Interviewer: The target is a NUDIX domain-containing protein from Acidimicrobiia: MPEPCVGAVLLWDGALLLVKRGQEPGIGQWSLPGGRLEPQEAWQDGVEREVQEETGLKVNCGEFVGWVERSVAGHRYLIADFFVTTEDPSGATPGDDAGDLTFVDPEQIKSLELTAGLEEFLFQHSVLTP

The starting binder is a nanobody: QVQLVESGGSLVQPGGSLRLSCAASGRTFSTFSMGWFRQAPGKEREFVAAINWNGDSTNYADSAKGRFTLSRDNTKNTVYLQMNSLKPDDTAVYYCAAARLFSTRLPEALVKYWGQGTQVTVSS

Predicted complex (target, then binder):
């Protein structure tokens, strides 16, 4: 029974917003902002809420990017990723559960340790280009 | 594109003080953590100090702690490195650096923009 999750793809001036995980699984690795849906929460509301909680940014949910499935330590997750937009990235700061955040340019992404499968997902959906 | 222009490098006697400035031109200064690296002759470039993009956290190399103070003014797109109690070992070219990483633990590989450098010479 996979847990429903959301993730956000925010591109600002060509750079991708990533957060450093402060919690297991994957503590210290970089991922899209996101997390579990709350009960009865719409997907789009969930992605906007998670971005706010993890980064302090107000965003508007846009088009669906794709699905990601993950299995970690016996837990299964089904993640719906969406493009999001912000009018102003100023004041972005890691939330209590995030260890760090970056707007990484595609050419610098190899300097980050990403959660498993994230880089492939971003290339598959043309968020990154080789 | 962002350009970083350092200023304030000079010849100073040991024990003296110097203030370096780095003015950023271009967009979105408020999403860059800013810092300083330095390179002495014949040595690798090394981290000196960094300040996160909202200005509330700083990190200093051990060699700089207690002597150097980094601050930023986002209304002027400028960071300042106040260097006190300068020693001959502080002689180097100082480079302003900008990265889109919030943390002040700034690896050189994540620096996106570099200034051209300003020479600081501490000599009697």
């Amino acid at each position: 029974m996979p847990e429903p999750c959301v993730g956000a793809v925010l591109l600002w001036d060509g750079a991708l917003l990533l957060v450093k995980r402060g919690q297991e699984p994957g503590i210290g690795q970089w991922s899209l902002p996101g997390g579990r849906l709350e009960p009865q929460e719409a997907w789009q509301d969930g992605v906007e809420r998670e971005v706010q909680e993890e980064t302090g940014l107000k965003v508007n949910c846009g088009e669906f990017v794709g699905w990601v499935e993950r299995s970690v330590a016996g837990h299964r997750y089904l993640i719906a990723d969406f493009f999001v937009t912000t009018e102003d990235p100023s004041g972005a700061t890691p939330g209590d559960d995030a260890g760090d955040l970056t707007f990484v340019d595609p050419e610098q992404i190899k300097s980050l340790e990403l959660t498993a499968g994230l880089e492939e997902f971003l290339f598959q959906h043309s968020v990154l280009t080789p | 594109q962002v350009q970083l222009v350092e200023s304030g490098g000079s010849l100073v006697q040991p024990g003296g003080s110097l203030r370096l400035s780095c003015a950023a031109s271009g967009r979105t200064f408020s999403t860059f953590s800013m810092g300083w690296f330095r390179q002495a002759p014949g040595k690798e470039r090394e981290f000196v100090a960094a300040i996160n993009w909202n200005g509330d956290s700083t990190n200093y190399a051990d060699s700089a702690k207690g002597r150097f103070t980094l601050s930023r003014d986002n209304t002027k797109n400028t960071v300042y490195l106040q260097m006190n109690s300068l020693k001959p070992d502080d002689t180097a070219v100082y480079y302003c650096a900008a990265a889109r990483l919030f943390s002040t633990r700034l690896p050189e590989a994540l620096v996106k923009y570099w200034g051209q450098g300003t020479q600081v010479t501490v000599s009697s």

With each chain numbered sequentially, where do they meet?

Designer: The binder's CDR3 runs along the target strand from D100 to V104, with binder R100 and F102 pairing backbone to backbone with target F103 and L101. Binder T31 in CDR1 and W53 in CDR2 lie between that strand and the target loop around P89 and A92. Binder R27 and R100 form salt bridges with target D13, and binder K112 with target D105 and E107. These structures, and every effect on binding, come from computation rather than experiment.

Interviewer: Is the binder weaker or stronger with F102L?

Designer: Much weaker, in the prediction. The phenylalanine ring rests against target T93, P94 and L101, while the leucine candidate has no reliable placement. A smaller, branched side chain may fill that space poorly.

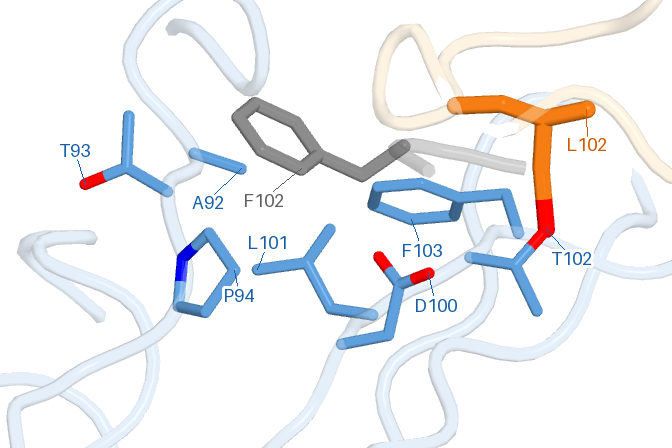
Binder edit F102L, with the old side chain gray, the new one orange, and target residues including T93, P94 and L101 blue. Each close-up shows one of several predicted models, with close polar atoms joined by dashes; the text counts only contacts that most of the models share.

Interviewer: Describe the consequence of V111T.

Designer: Decline, predicted to be large. The valine only grazes target Q108, yet with the similarly sized, polar threonine the binding arrangement becomes uncertain. That slight contact doesn't explain it; perhaps valine helps shape CDR3.

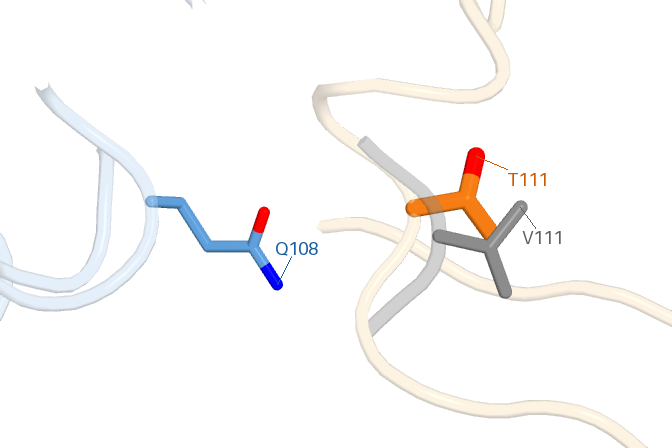
Binder edit V111T beside target Q108.

Interviewer: What is the expected effect of F102Y?

Designer: It is expected to enhance binding, and it carries forward. Tyrosine keeps the packing against target T93, P94 and L101 and the backbone pairing, while binder R100 loses its salt bridge to target D13. The added hydroxyl may suit this partly polar spot, but the contacts don't explain the gain.

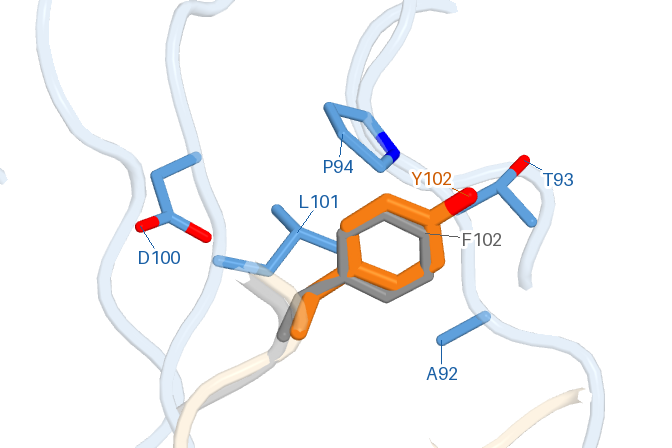
Binder edit F102Y among target T93, P94 and L101.

Interviewer: True or false: with T31I, the binder falls short of the best design so far.

Designer: False; it is predicted to bind better, so I31 joins Y102. Like threonine, isoleucine touches target P89 and F103, and it probably suits those nonpolar rings better. Binder S30 and A109 gain hydrogen bonds to target S90 and Q108. Binder R100 recovers its bridge to target D13, but loses a hydrogen bond to target F103 and packing against target D105.

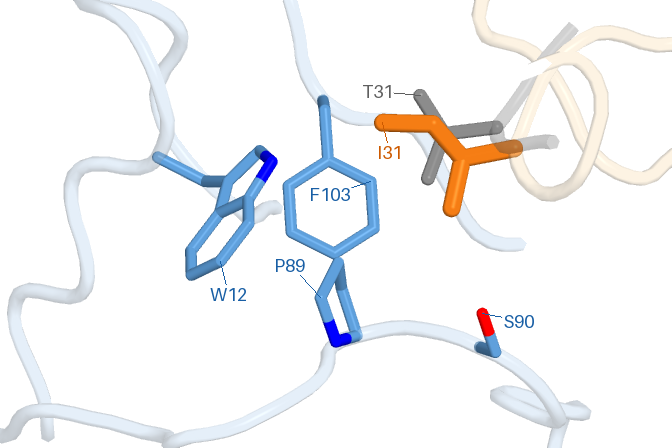
Binder edit T31I near target P89, S90 and F103.

Interviewer: Should I prioritize a candidate with S30H, N54D and L110Q?

Designer: No, predicted binding falls sharply. Histidine still touches target S90 but lacks serine's hydrogen bond, and aspartate finds no lasting partner. Glutamine trades leucine's nonpolar contact with target L112 for hydrogen bonds to target S111. The blame can't be assigned to one edit.

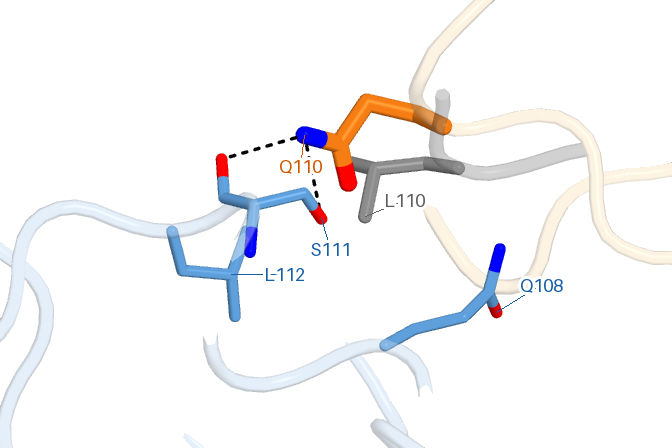
Binder edit L110Q with target Q108, S111 and L112.

Interviewer: Give me a call on N54I, Y102F and K112H together: keep, cut or indifferent?

Designer: Cut; modelled binding worsens greatly. Isoleucine adds packing against target G91 and T93. But phenylalanine cannot make the hydrogen bond to target T93 that tyrosine shows in the best design so far, and histidine replaces lysine's salt bridges with hydrogen bonds to target D105 and Q108. Either loss could matter.

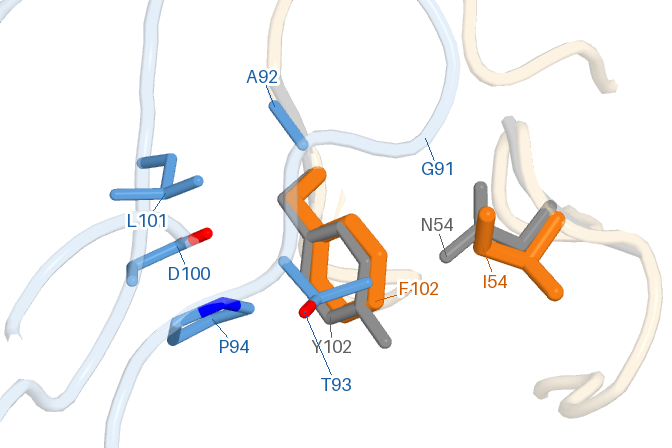
Binder edits Y102F and N54I near target G91, T93, P94 and L101.

Interviewer: Weaker or stronger with I31R, N54G and Y102F?

Designer: Far weaker, as computed. Arginine leaves isoleucine's patch on target P89 and F103 for target W12, glycine gives up asparagine's light touch on the target loop, and the tyrosine bond to target T93 goes. A long, charged side chain may fit that nonpolar patch badly, though this candidate doesn't isolate it.

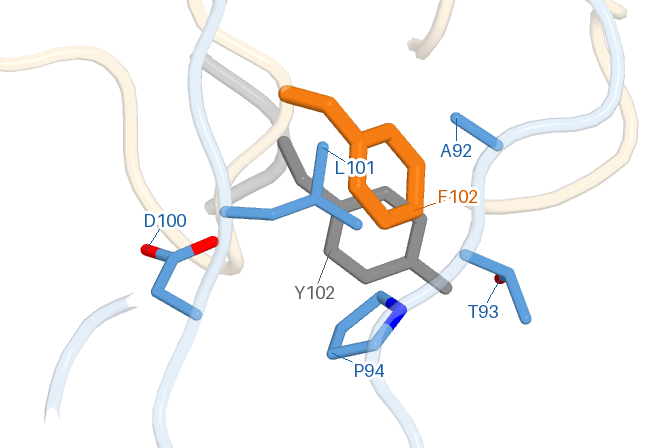
Binder edit Y102F beside target T93, P94 and L101.

Interviewer: A verdict on S30N, L101R and Y102S?

Designer: Decline, and a steep one in the model. The old residues touch target S90, target W30 and the target surface around P94, respectively. The candidate has no dependable bound structure, so I can't describe new contacts. Losing the aromatic ring is one plausible cause.

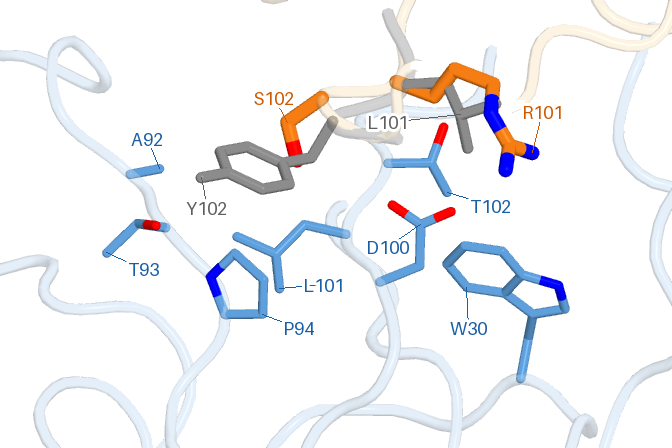
Binder edits Y102S and L101R, laid onto the earlier design's pose, near target W30, P94 and L101.

Interviewer: What should I expect from Y102F alone?

Designer: It is expected to diminish binding greatly. Removing the hydroxyl that bonds to target T93 leaves the binder's placement uncertain. This supports tyrosine over phenylalanine, although the starting design docks with phenylalanine, so one missing bond hardly explains the size of the drop.

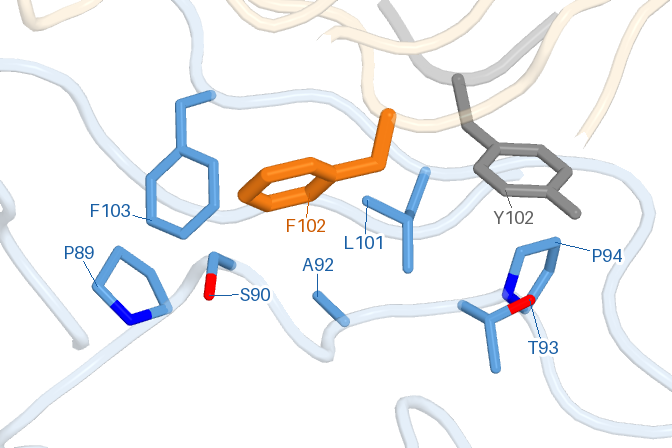
Binder edit Y102F with target A92, T93, P94 and L101.

Interviewer: True or false: with Y102I, the binder no longer matches the best design so far.

Designer: True, it is predicted to bind much less well. Isoleucine keeps the backbone pairing with target L101 but touches target A92 in place of T93 and P94. Binder I31 also comes away from target P89 and F103, suggesting that the ring helps seat the wider interface.

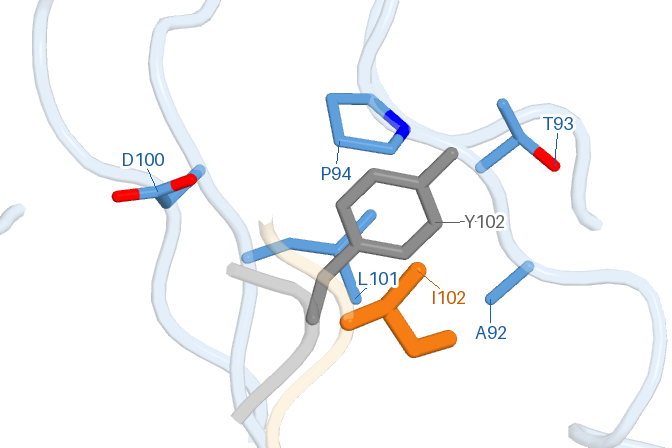
Binder edit Y102I among target A92, T93, P94 and L101.

Interviewer: Does Y102E deserve priority when choosing binders to make?

Designer: No, computed binding falls. Glutamate retains the backbone pairing and packing against target P94 and L101, but loses target T93. It also brings a negative charge near target D100, where repulsion is likely.

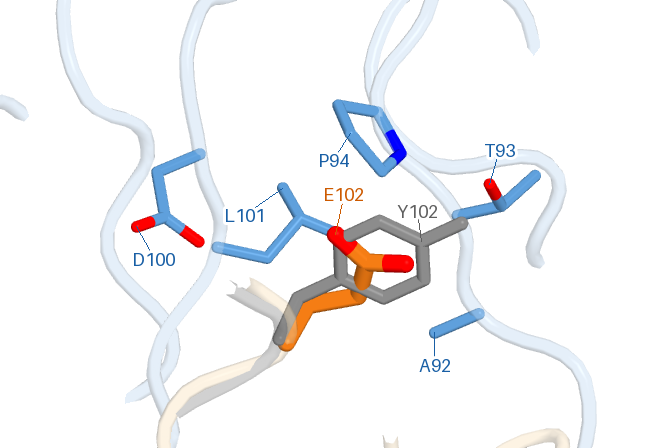
Binder edit Y102E near target P94, D100 and L101.

Interviewer: Keep, cut or indifferent on L110S?

Designer: Cut; predicted binding is far worse. Leucine lies against target L112 while its backbone bonds to target Q108, whereas serine merely brushes that glutamine. A substantial nonpolar side chain probably holds this part of CDR3 down.

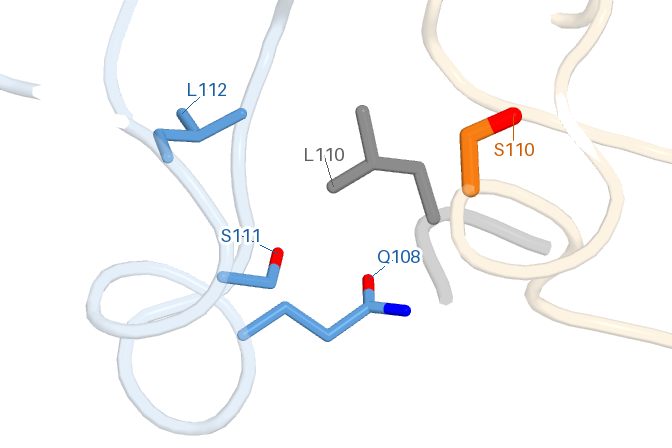
Binder edit L110S beside target Q108, S111 and L112.

Interviewer: Is the candidate with I31Y, Y102K and L110Q weaker or stronger?

Designer: Much weaker, by prediction. The edits replace the side chains packed against target P89, P94 and L112, and no convincing complex emerges. Extra bulk at binder position 31, charge at 102 or polarity at 110 could each contribute.

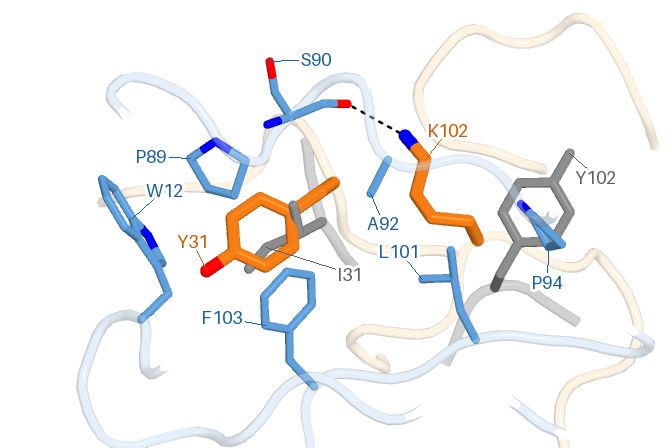
Binder edits Y102K and I31Y near target P89, P94, L101 and F103.

Interviewer: What consequence does L101I have?

Designer: None; predicted binding is about the same, so the best design so far keeps leucine. Both side chains touch target W30, and isoleucine also reaches target D100 and T102. Extra contacts need not bring a gain.

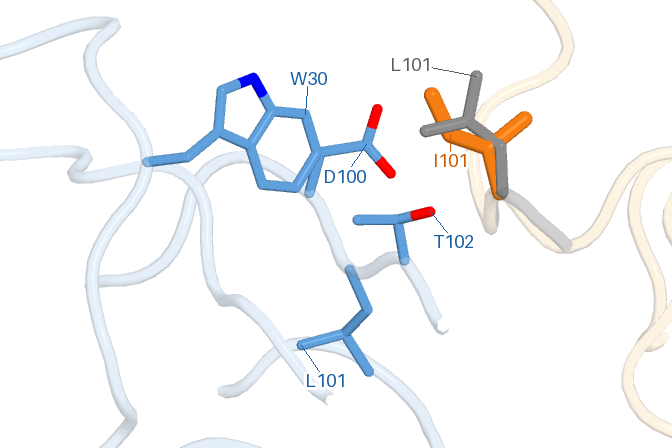
Binder edit L101I with target W30, D100 and T102.

Interviewer: Briefly, what is the expected effect of W53Y?

Designer: It is expected to diminish binding severely. Tryptophan hydrogen-bonds to the backbone of target A92 and covers target L101 and F103. Tyrosine holds no stable contact, and binder I31 loses its packing too. The smaller ring apparently cannot reproduce tryptophan's broad surface and well-placed hydrogen-bond donor.

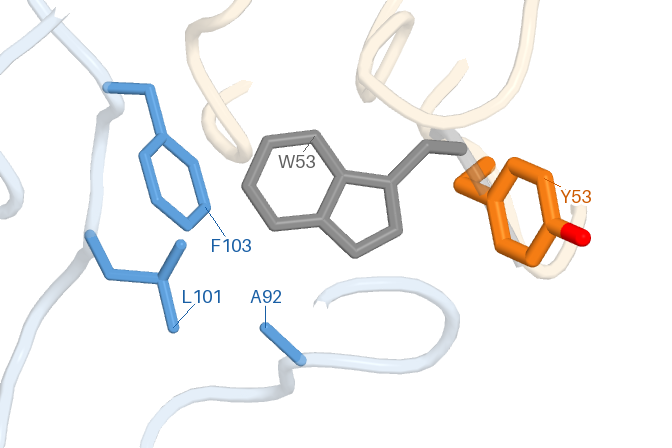
Binder edit W53Y beside target A92, L101 and F103.

Interviewer: True or false: L101R, S103L and K112N together leave the binder behind the best design so far.

Designer: True, far behind in predicted binding. Arginine stays against target W30 and adds a salt bridge to target D100, which the new leucine also touches. But asparagine forfeits lysine's bridges to target D105 and E107, and binder R100 loses its bridge to target D13. Those losses may outweigh the gains.

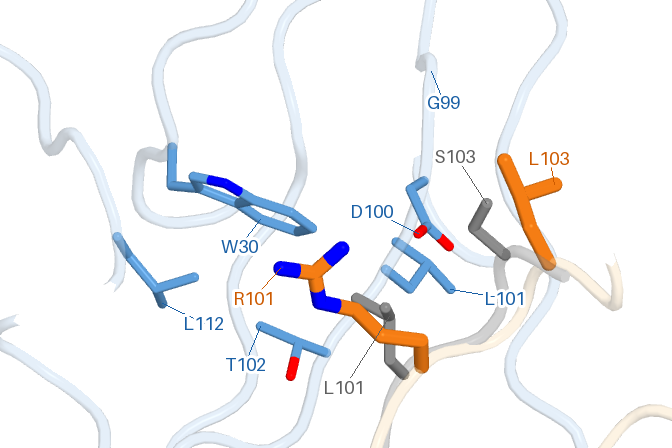
Binder edits L101R and S103L near target W30, D100 and T102.

Interviewer: Should I prioritize K112Y?

Designer: No, modelled binding drops a long way. Tyrosine bonds to the backbone of target F103 and D105, but lysine's salt bridges vanish, as do the backbone bonds from binder A109 and L110 to target Q108. This acidic patch seems to prefer a positive charge, which also fits the histidine and asparagine candidates.

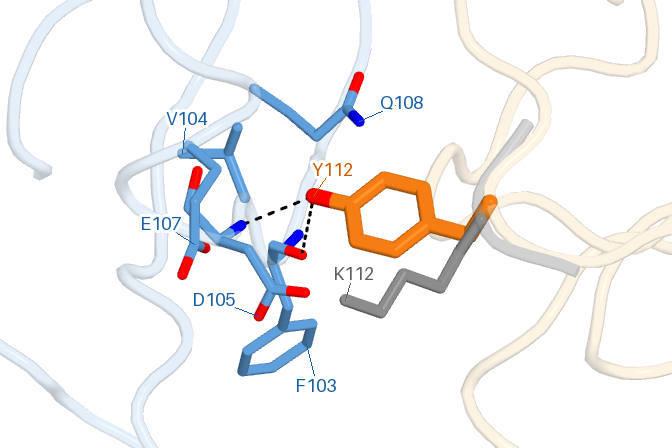
Binder edit K112Y among target F103, D105, E107 and Q108.

Interviewer: Your call on I31V, N54H and L101I: keep, cut or indifferent?

Designer: Keep all three; predicted binding improves. Valine preserves the contact with target P89 and F103. Where asparagine only skims the target loop, histidine rests on G91 and hydrogen-bonds to T93 and the backbone of A92. Isoleucine again adds target D100 and T102, while binder S30 loses its bond to target S90. Histidine is a plausible contributor, since L101I alone is neutral, but it isn't isolated.

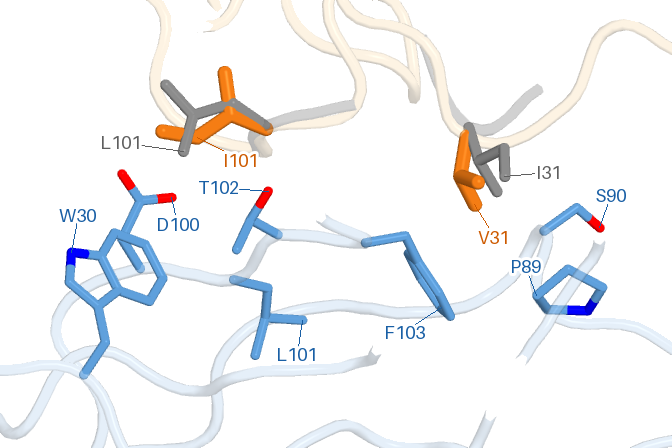
Binder edits L101I and I31V near target W30, P89, D100 and F103.

Interviewer: Which design is best overall?

Designer: The one carrying T31V, N54H, L101I and F102Y, with a confidently modelled interface and far better predicted binding than the start: QVQLVESGGSLVQPGGSLRLSCAASGRTFSVFSMGWFRQAPGKEREFVAAINWHGDSTNYADSAKGRFTLSRDNTKNTVYLQMNSLKPDDTAVYYCAAARIYSTRLPEALVKYWGQGTQVTVSS

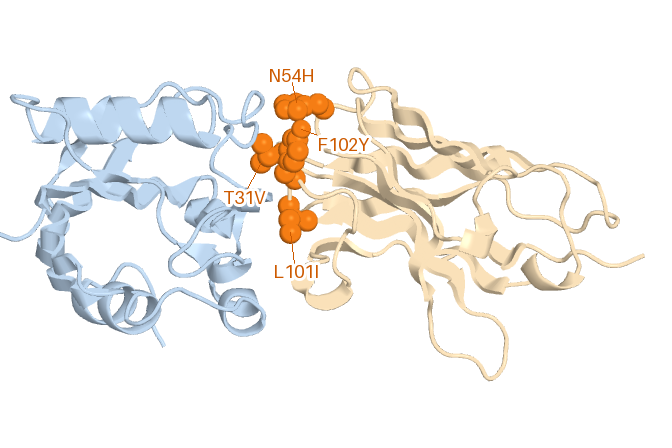
The final complex, with the target pale blue, the binder pale orange and side chains that differ from the start as orange spheres.

Interviewer: What does this target want from a binder?

Designer: The predictions favor a CDR3 that pairs with the target strand through binder positions 100 and 102, with tyrosine at 102 and leucine or isoleucine at 101. Binder R100, never edited, bridges to target D13 and D105 in the final model. Around target F103, they favor binder W53 and a branched nonpolar residue at 31. Histidine at binder position 54 appears to suit the neighboring target loop, though only tested in combination. Further along CDR3, they favor leucine at 110, valine at 111 and a positive lysine at 112.

They argue against removing the ring or hydroxyl of binder Y102, putting an acid there beside target D100, shrinking binder W53, making binder positions 110 or 111 polar, or trading the charge of binder K112 for hydrogen bonds.